Shaping a nanobody against a nickel-type superoxide dismutase maturation protease

A surface that mixes exposed aliphatic side chains with arginines and acidic residues poses an awkward problem, because a binder has to cover the greasy parts without stranding the charges. The target here, the nickel-type superoxide dismutase maturation protease from Chloroflexota, offered such a site, spread over strands, loops and a short helical stretch. Every structure and binding outcome below was computed, and none was measured.

The target sequence was: MLAARVAERVRITGPSMEPVLRDGDRVLVNRLAYLLRRPRPGEVVLARVSTVPGGVTVKRIAAVEGSGHLILLGDNRAQSTDSRHFGAVPPRAVVGRVWYRYWPPQRRGRLPRPAVHAPATAPTRGGTTAGVAAPAGPAIMTVAGAEGPKRE

The starting nanobody, numbered sequentially and not by an antibody scheme, was: QVQLVESGGGLVQAGGSLTLSCVASGRTDTIVEMGWFRQAPGKEREFVAAIVVGIANPNYADSVKGRFTISRDDAKNTVYLQMNSLKPEETAVYYCAAARPVYDYRRPESYKYWGQGTQVTVSS

The predicted pose of the binder on its target:
């Protein structure tokens, strides 16, 4: 088993990484991102967390503790199950760095950093869903599978 | 283990602007949440704004939304509060606070570390 899997395709489910990642977004996970360097705050990762449904989640690194453990938070704090629930995660739990959204076409590209100076009057669009409260519950990420099943 | 020092307070005319700073020192690797609270004489300490220091995902009290901006300079362990269009009722001692990640970042009880406060006076 020496197959080098550089990238993994993952479909995002749930609201926890809004607005950067939305339900149905498809992203690339670089499984080699942390072989030669440590994860840094601000990076988005796919991580194994046994206590969440499905055993994996996509979250942003909010901090790296002195031990090397990662504090993971969702960008959508109100609708995220993250280190506030399951604590810091060891670096070995990280599957890889989520760095590129390849679907949908109109939002294709590298993941933007969240705004450090987010405007206090962040614009809302008519029919906005940014402030829509989803039922309280864990934000679950669906992993699309290692072999890249036929995509729609 | 963590010390927080506020600065930037002072006297400003209504409608004016002021920027507060909070410098964190000590064992800052344990701190993820930083925020600003204020306390007017005779009132309880109230939430103003909070930020996760590694994520640009700020949160604001409704009363300051659109006028105040919280931000961080990662290189300096410093959090800022830019206050615009200040009102006389915003006269208070402003406190910086810090904690590990918390569910209820709006409650003062969630924060373990506090600064000494800096006075902001908004004259009419």
């Amino acid at each position: 088993m020496l197959a080098a899997r550089v990238a993994e395709r993952v479909r995002i489910t749930g609201p926890s990484m809004e607005p950067v990642l939305r339900d149905g977004d498809r992203v690339l996970v670089n499984r080699l991102a942390y072989l030669l360097r440590r994860p840094r705050p601000g990076e988005v990762v796919l991580a194994r967390v046994s206590t969440v449904p499905g055993g994996v989640t996509v979250k942003r690194i909010a901090a790296v503790e002195g031990s090397g453990h990662l504090i993971l938070l969702g960008d959508n704090r109100a609708q995220s199950t993250d280190s506030r629930h399951f604590g810091a995660v060891p670096p070995r739990a990280v599957v890889g760095r989520v760095w590129y959204r390849y679907w949908p076409p109109q939002r294709r590209g590298r993941l933007p950093r969240p705004a450090v100076h987010a405007p206090a009057t962040a614009p809302t669009r008519g029919g906005t869903t940014a402030g829509v409260a989803a039922p309280a519950g864990p934000a679950i990420m669906t992993v699309a599978g290692a072999e890249g099943p036929k995509r729609e | 283990q963590v010390q927080l020092v506020e600065s930037g307070g002072g006297l400003v005319q209504a409608g004016g602007s002021l920027t507060l700073s909070c410098v964190a020192s000590g064992r800052t690797d344990t701190i993820v949440e930083m925020g600003w609270f204020r306390q007017a004489p005779g009132k309880e300490r109230e939430f103003v704004a909070a930020i996760v220091v590694g994520i640009a995902n700020p949160n604001y009290a409704d009363s300051v939304k659109g006028r105040f901006t919280i931000s961080r300079d990662d290189a300096k362990n410093t959090v800022y509060l830019q206050m615009n269009s200040l009102k006389p009722e915003e006269t208070a001692v402003y406190y910086c606070a810090a904690a590990r990640p918390v569910y209820d970042y709006r409650r003062p009880e969630s924060y373990k570390y506090w600064g000494q406060g800096t006075q902001v006076t908004v004259s009419s």

In the starting model, the binder's Val32 and Pro101 lay against target Ile71, and its Val52 against target Leu73. Salt bridges joined binder Glu33 to target Arg77 and binder Arg100 to target Glu65.

The first mutant was E33R/Y103W. Glu33, in CDR1, had paired with target Arg77, while Tyr103, in CDR3, had rested on target Arg84 and His85 and hydrogen-bonded to the Arg84 backbone. Computationally, this mutant bound far less favorably than the starting design, which remained the running best. No reliable pose emerged. Facing one arginine with another was a plausible cause, though the bulkier tryptophan could also have contributed.

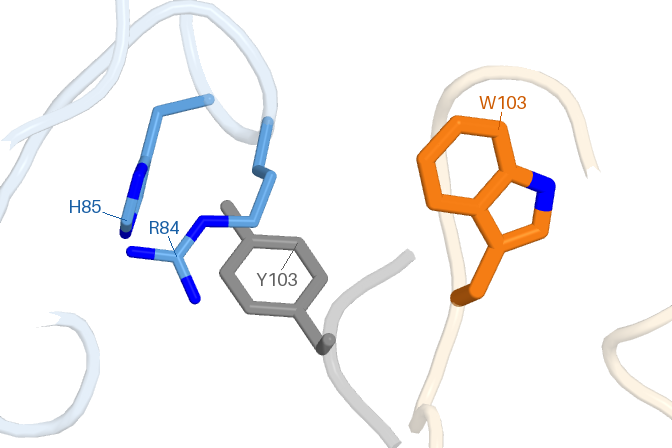
Y103W is overlaid on the earlier pose near target Arg84 and His85, with the old side chain gray, the new one orange and target residues blue. Here and below, any dashes link polar atoms that lie close in one sampled model; the text goes by what most predictions agree on, which may be fewer bonds.

D29G/P101E changed a CDR1 aspartate that grazed target Val64 and Gly66, and the CDR3 proline on target Ile71. It brought a large predicted loss of affinity. The binder could not be placed with confidence. A carboxylate against isoleucine may have been costly to desolvate, but its effect was not separated from the glycine's.

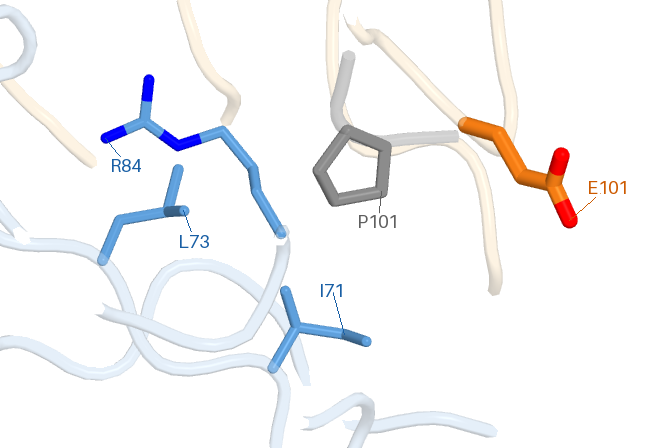
P101E is overlaid on the earlier pose with target Ile71, Leu73 and Arg84.

D29Y replaced only that lightly engaged aspartate. Its affinity was estimated to be lower than that of the running best. The pose was uncertain, and the aspartate's slight contacts did not explain the loss.

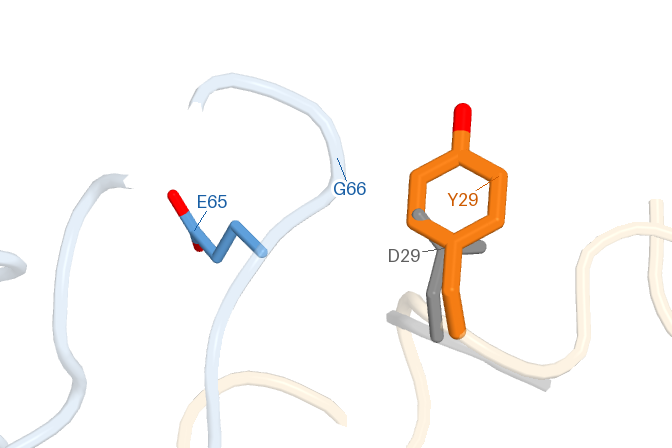
D29Y is shown with target Glu65 and Gly66.

A56G/P58T fell in CDR2, where Ala56 touched target Ala115 and Pro58 had no lasting partner. In the computation it bound more favorably and became the running best. The binder shifted, leaving Thr58 against target Val116 and Gly56 just brushing it. Binder Pro101 reached target Arg84, while Tyr103 lost its hydrogen bond to that residue's backbone. Both edits loosen a backbone, so together they may have let the loop settle differently.

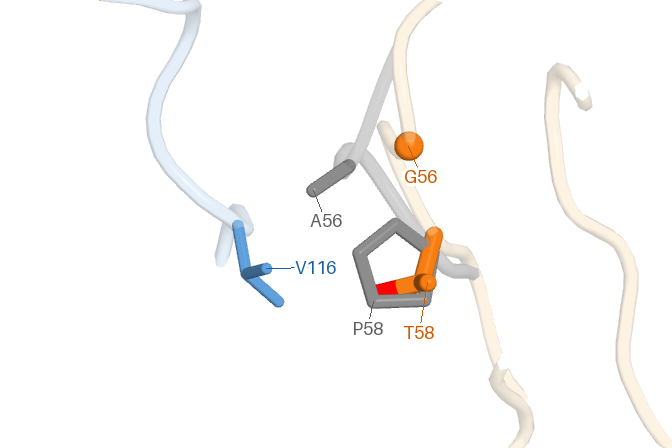
A56G/P58T is shown near target Val116, with the old binder overlaid on the new pose.

V102P, on this new background, replaced a CDR3 valine whose backbone hydrogen-bonded to target Arg77. The predicted result was a large drop in affinity. There was no trustworthy pose. Proline lacks an amide hydrogen and restricts the backbone, which the loop, as it then sat, may not have accommodated.

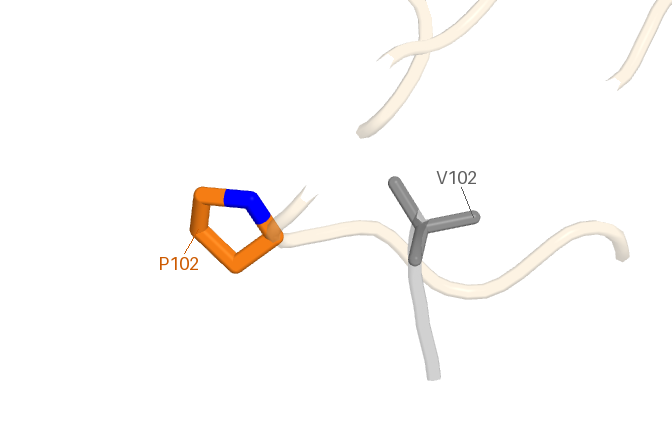
V102P is overlaid on the earlier pose, with no target residue near enough to draw.

D29S/Y103R altered Asp29, which now touched target Glu65 and hydrogen-bonded to the Gly66 backbone, and Tyr103, still on target Arg84. Estimated affinity was far below that of the running best. No dependable complex formed in the model. Repulsion between the new arginine and target Arg84 was one possible reason, and removal of the aspartate another.

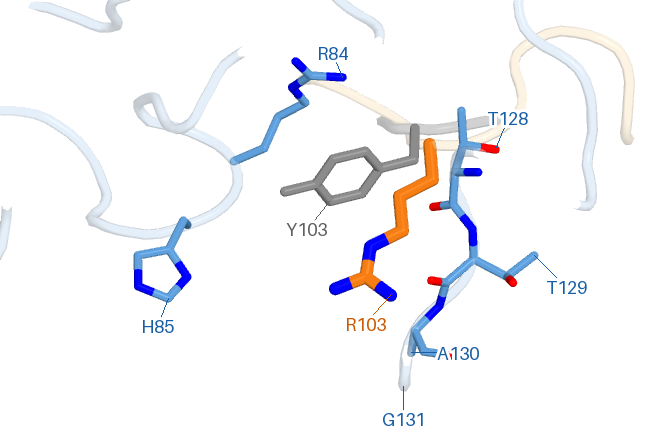
Y103R is overlaid on the earlier pose with target Arg84, His85 and Thr128 to Gly131.

V32L lengthened the CDR1 side chain lying against target Ala62 and Ile71. The mutant was computed to bind much less favorably than the running best. Its placement was unresolved. Since the residue stayed hydrophobic, the trouble was probably shape, with little room for a longer, differently branched chain.

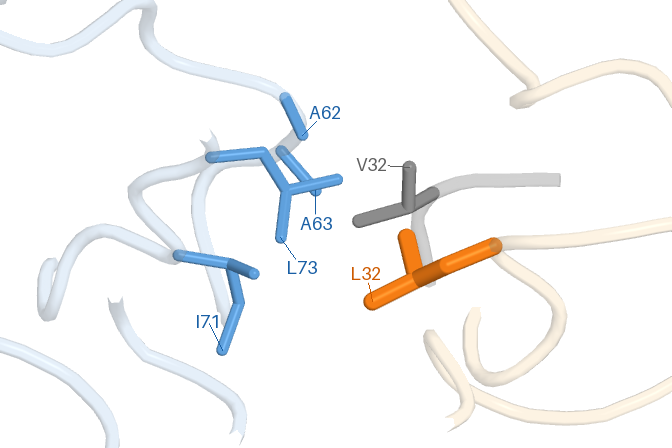
V32L is shown among target Ala62, Ala63, Ile71 and Leu73.

Y103S/Y105L removed two CDR3 rings, Tyr103 on target Arg84 and Tyr105, which had no persistent contact. Predicted affinity fell steeply. The model gave no firm pose. An aromatic ring can lie along an arginine side chain, and serine probably could not replace that surface, although the leucine may have shared the blame.

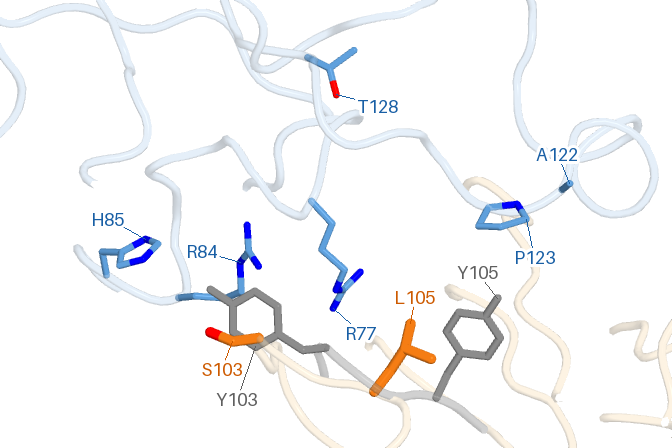
Y103S/Y105L is shown with target residues including Arg77, Arg84 and His85.

Y103N/Y105G exchanged the same two tyrosines, one engaged and one free, for an amide and a glycine. Its affinity was estimated to be far lower than the running best's. Again the binder found no convincing position. This fitted a role for the ring at 103, but neither double mutant isolated it.

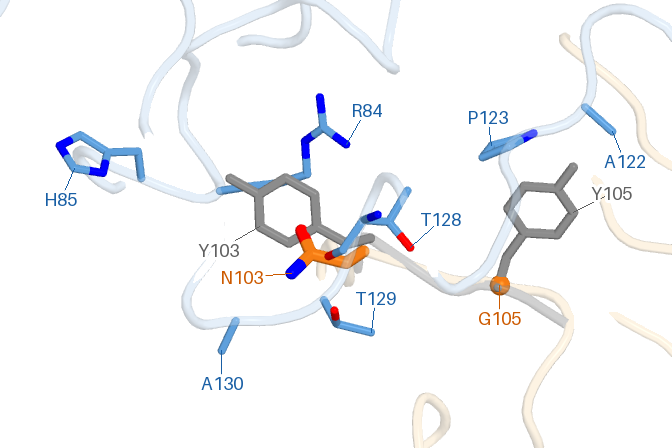
Y103N/Y105G is overlaid on the earlier pose near target residues including Arg84, His85 and Pro123.

N57M/P101L changed Asn57 in CDR2, which skimmed target Ala115 and Val116, and Pro101, on target Ile71 and Arg84. Computationally, it bound far more favorably and became the running best. In a shifted pose, Met57 lay against target Arg77 and Pro114, and Leu101 spanned target Ile71, Ser83 and Arg84. Binder Ile55 picked up target Pro41, and the Tyr103 backbone hydrogen-bonded to target Arg84, while Asp29 lost its bond to target Gly66. Both new side chains probably buried more nonpolar surface, including the arginines' aliphatic stems, but the credit could not be divided.

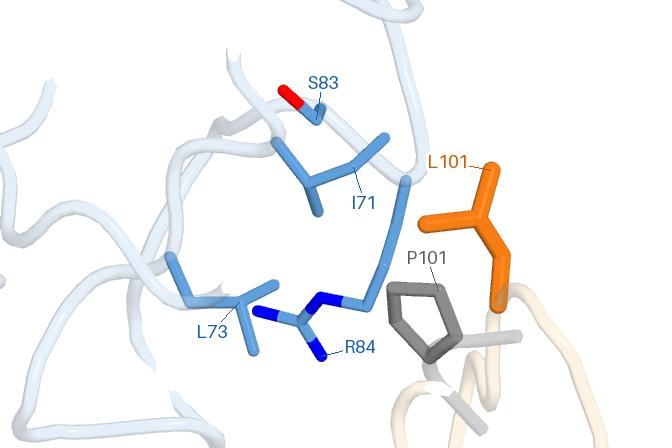
P101L is shown with target Ile71, Leu73, Ser83 and Arg84.

R100G/L101I replaced the arginine paired with target Glu65 and the new leucine on target Ile71, Ser83 and Arg84. The prediction was a loss of affinity. Gly100 made no stable contact, and Ile101 kept target Ile71 and Arg84 but missed Ser83. The pose moved, taking binder Val32 off target Ile71. The missing salt bridge and the altered branching could each have mattered.

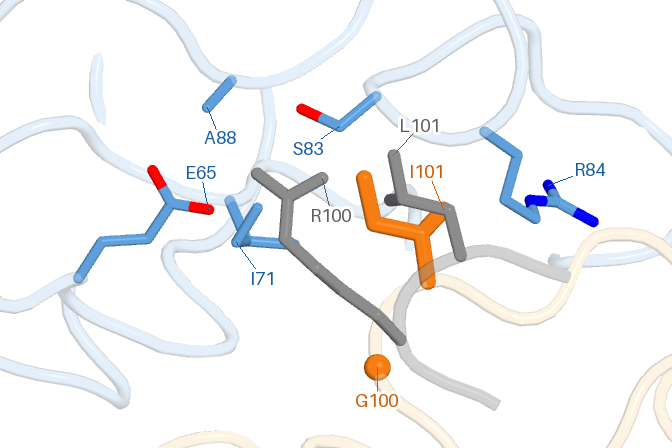
R100G/L101I is shown with target Glu65, Ile71, Ser83, Arg84 and Ala88.

I55E/R100Y changed that same arginine along with Ile55, which sat in CDR2 against target Pro41, Gly42, Ala62 and Pro114. Affinity was estimated to be much lower than that of the running best. Glu55 touched target Pro41, Arg60 and Ala62 without forming a salt bridge, and Tyr100 hydrogen-bonded to target Glu65 and leaned on Ile71. As the binder shifted, its Val52 left target Leu73 and its Leu101 left target Ile71. The new contacts apparently did not repay the lost packing and charge pairing.

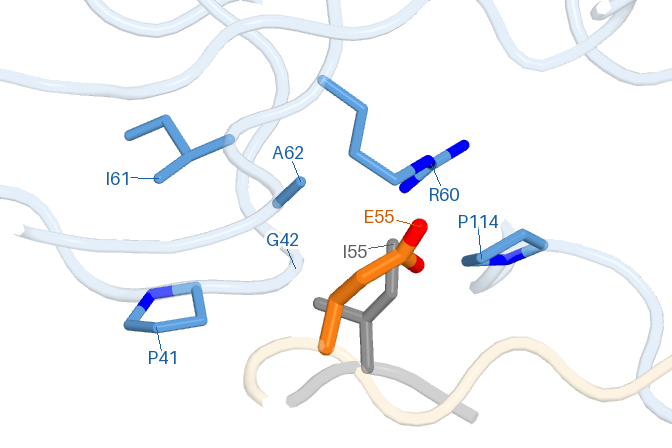
I55E is shown with target residues including Pro41, Arg60, Ala62 and Pro114.

Y103G removed the side chain of the tyrosine that held target Arg84 through packing and a backbone hydrogen bond. In the model it bound less favorably than the running best. The Gly103 backbone bonded to target Arg77 instead, and the binder slid. Its Val102 gained target Ile71 and Leu73, and its Val32 traded target Ile71 for Ala63, but Val52 lost target Leu73 and the Arg100 salt bridge broke. This single edit suggested that the tyrosine helped keep the wider interface in register.

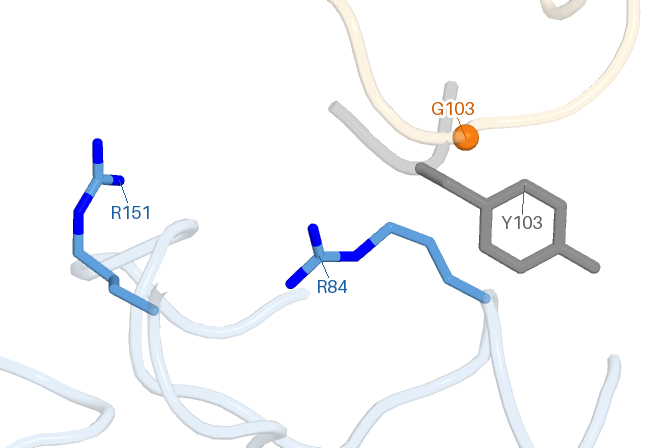
Y103G is shown with target Arg84 and Arg151.

V102P then came up again, now alongside Met57 and Leu101, with the valine backbone still bonded to target Arg77. It gave a predicted gain in affinity and became the running best. Pro102 only grazed target Arg77 and Arg84, but in the adjusted pose Val32 met target Ala63, Leu101 reached target Leu73 and Tyr103 hydrogen-bonded to target His85. Earlier, this edit had created consecutive prolines at 101 and 102. Following a leucine, the proline may instead have stabilized a useful loop shape.

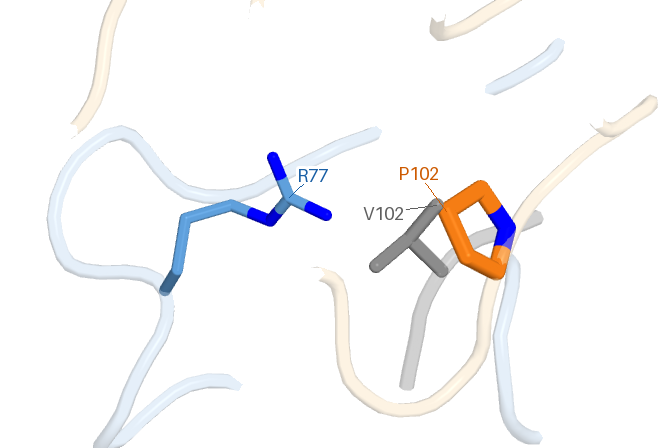
V102P is shown beside target Arg77.

I55Q/D104L changed the isoleucine on target Pro41, Gly42, Ala62 and Pro114, and a CDR3 aspartate with no regular partner. Estimated affinity was far below that of the running best. No pose could be trusted. As with glutamate, a polar residue at 55 may have suited this nonpolar patch poorly, though each came with a second edit.

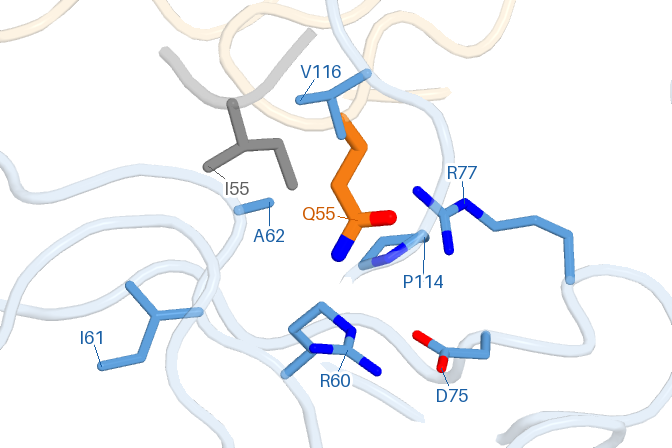
I55Q is shown with target residues including Arg60, Ala62 and Pro114.

The best design overall carried A56G/N57M/P58T/P101L/V102P. It was predicted to bind far better than the start, with a confidently modelled interface.

Its sequence was: QVQLVESGGGLVQAGGSLTLSCVASGRTDTIVEMGWFRQAPGKEREFVAAIVVGIGMTNYADSVKGRFTISRDDAKNTVYLQMNSLKPEETAVYYCAAARLPYDYRRPESYKYWGQGTQVTVSS

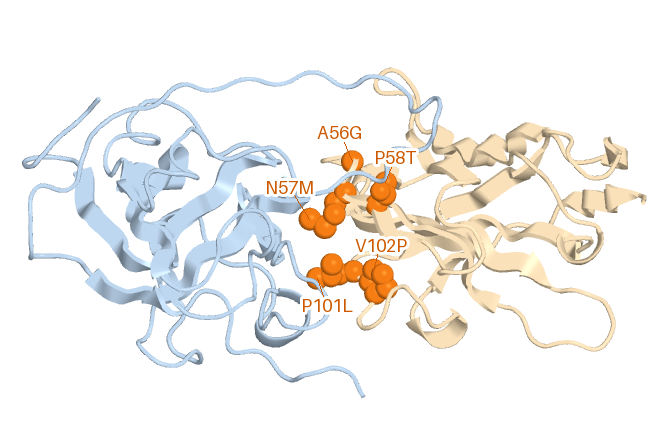
The final complex is shown with the target pale blue, the binder pale orange and the side chains that differ from the start as orange spheres.

Taken together, the predictions favored well-fitted nonpolar side chains supported by two salt bridges. Binder Leu101 covered target Ile71, Leu73, Ser83 and Arg84, the valines at 32 and 52 lay on the target's strands, and Ile55 and Met57 shared target Pro114. Binder Glu33 and Arg100 supplied opposite charges for target Arg77 and Glu65. Tyrosine was preferred at 103, against target Arg84 and His85, and binder Tyr105 ended up on target Arg77.

The models also favored Gly56 with Thr58 in CDR2, and proline at 102 only once Met57 and Leu101 were present. They argued against leucine at 32, tyrosine at 29 and loss of the tyrosine at 103. On the weaker evidence of paired edits, they also disfavored polar residues at 55, a negative charge at 101 and giving up either salt bridge.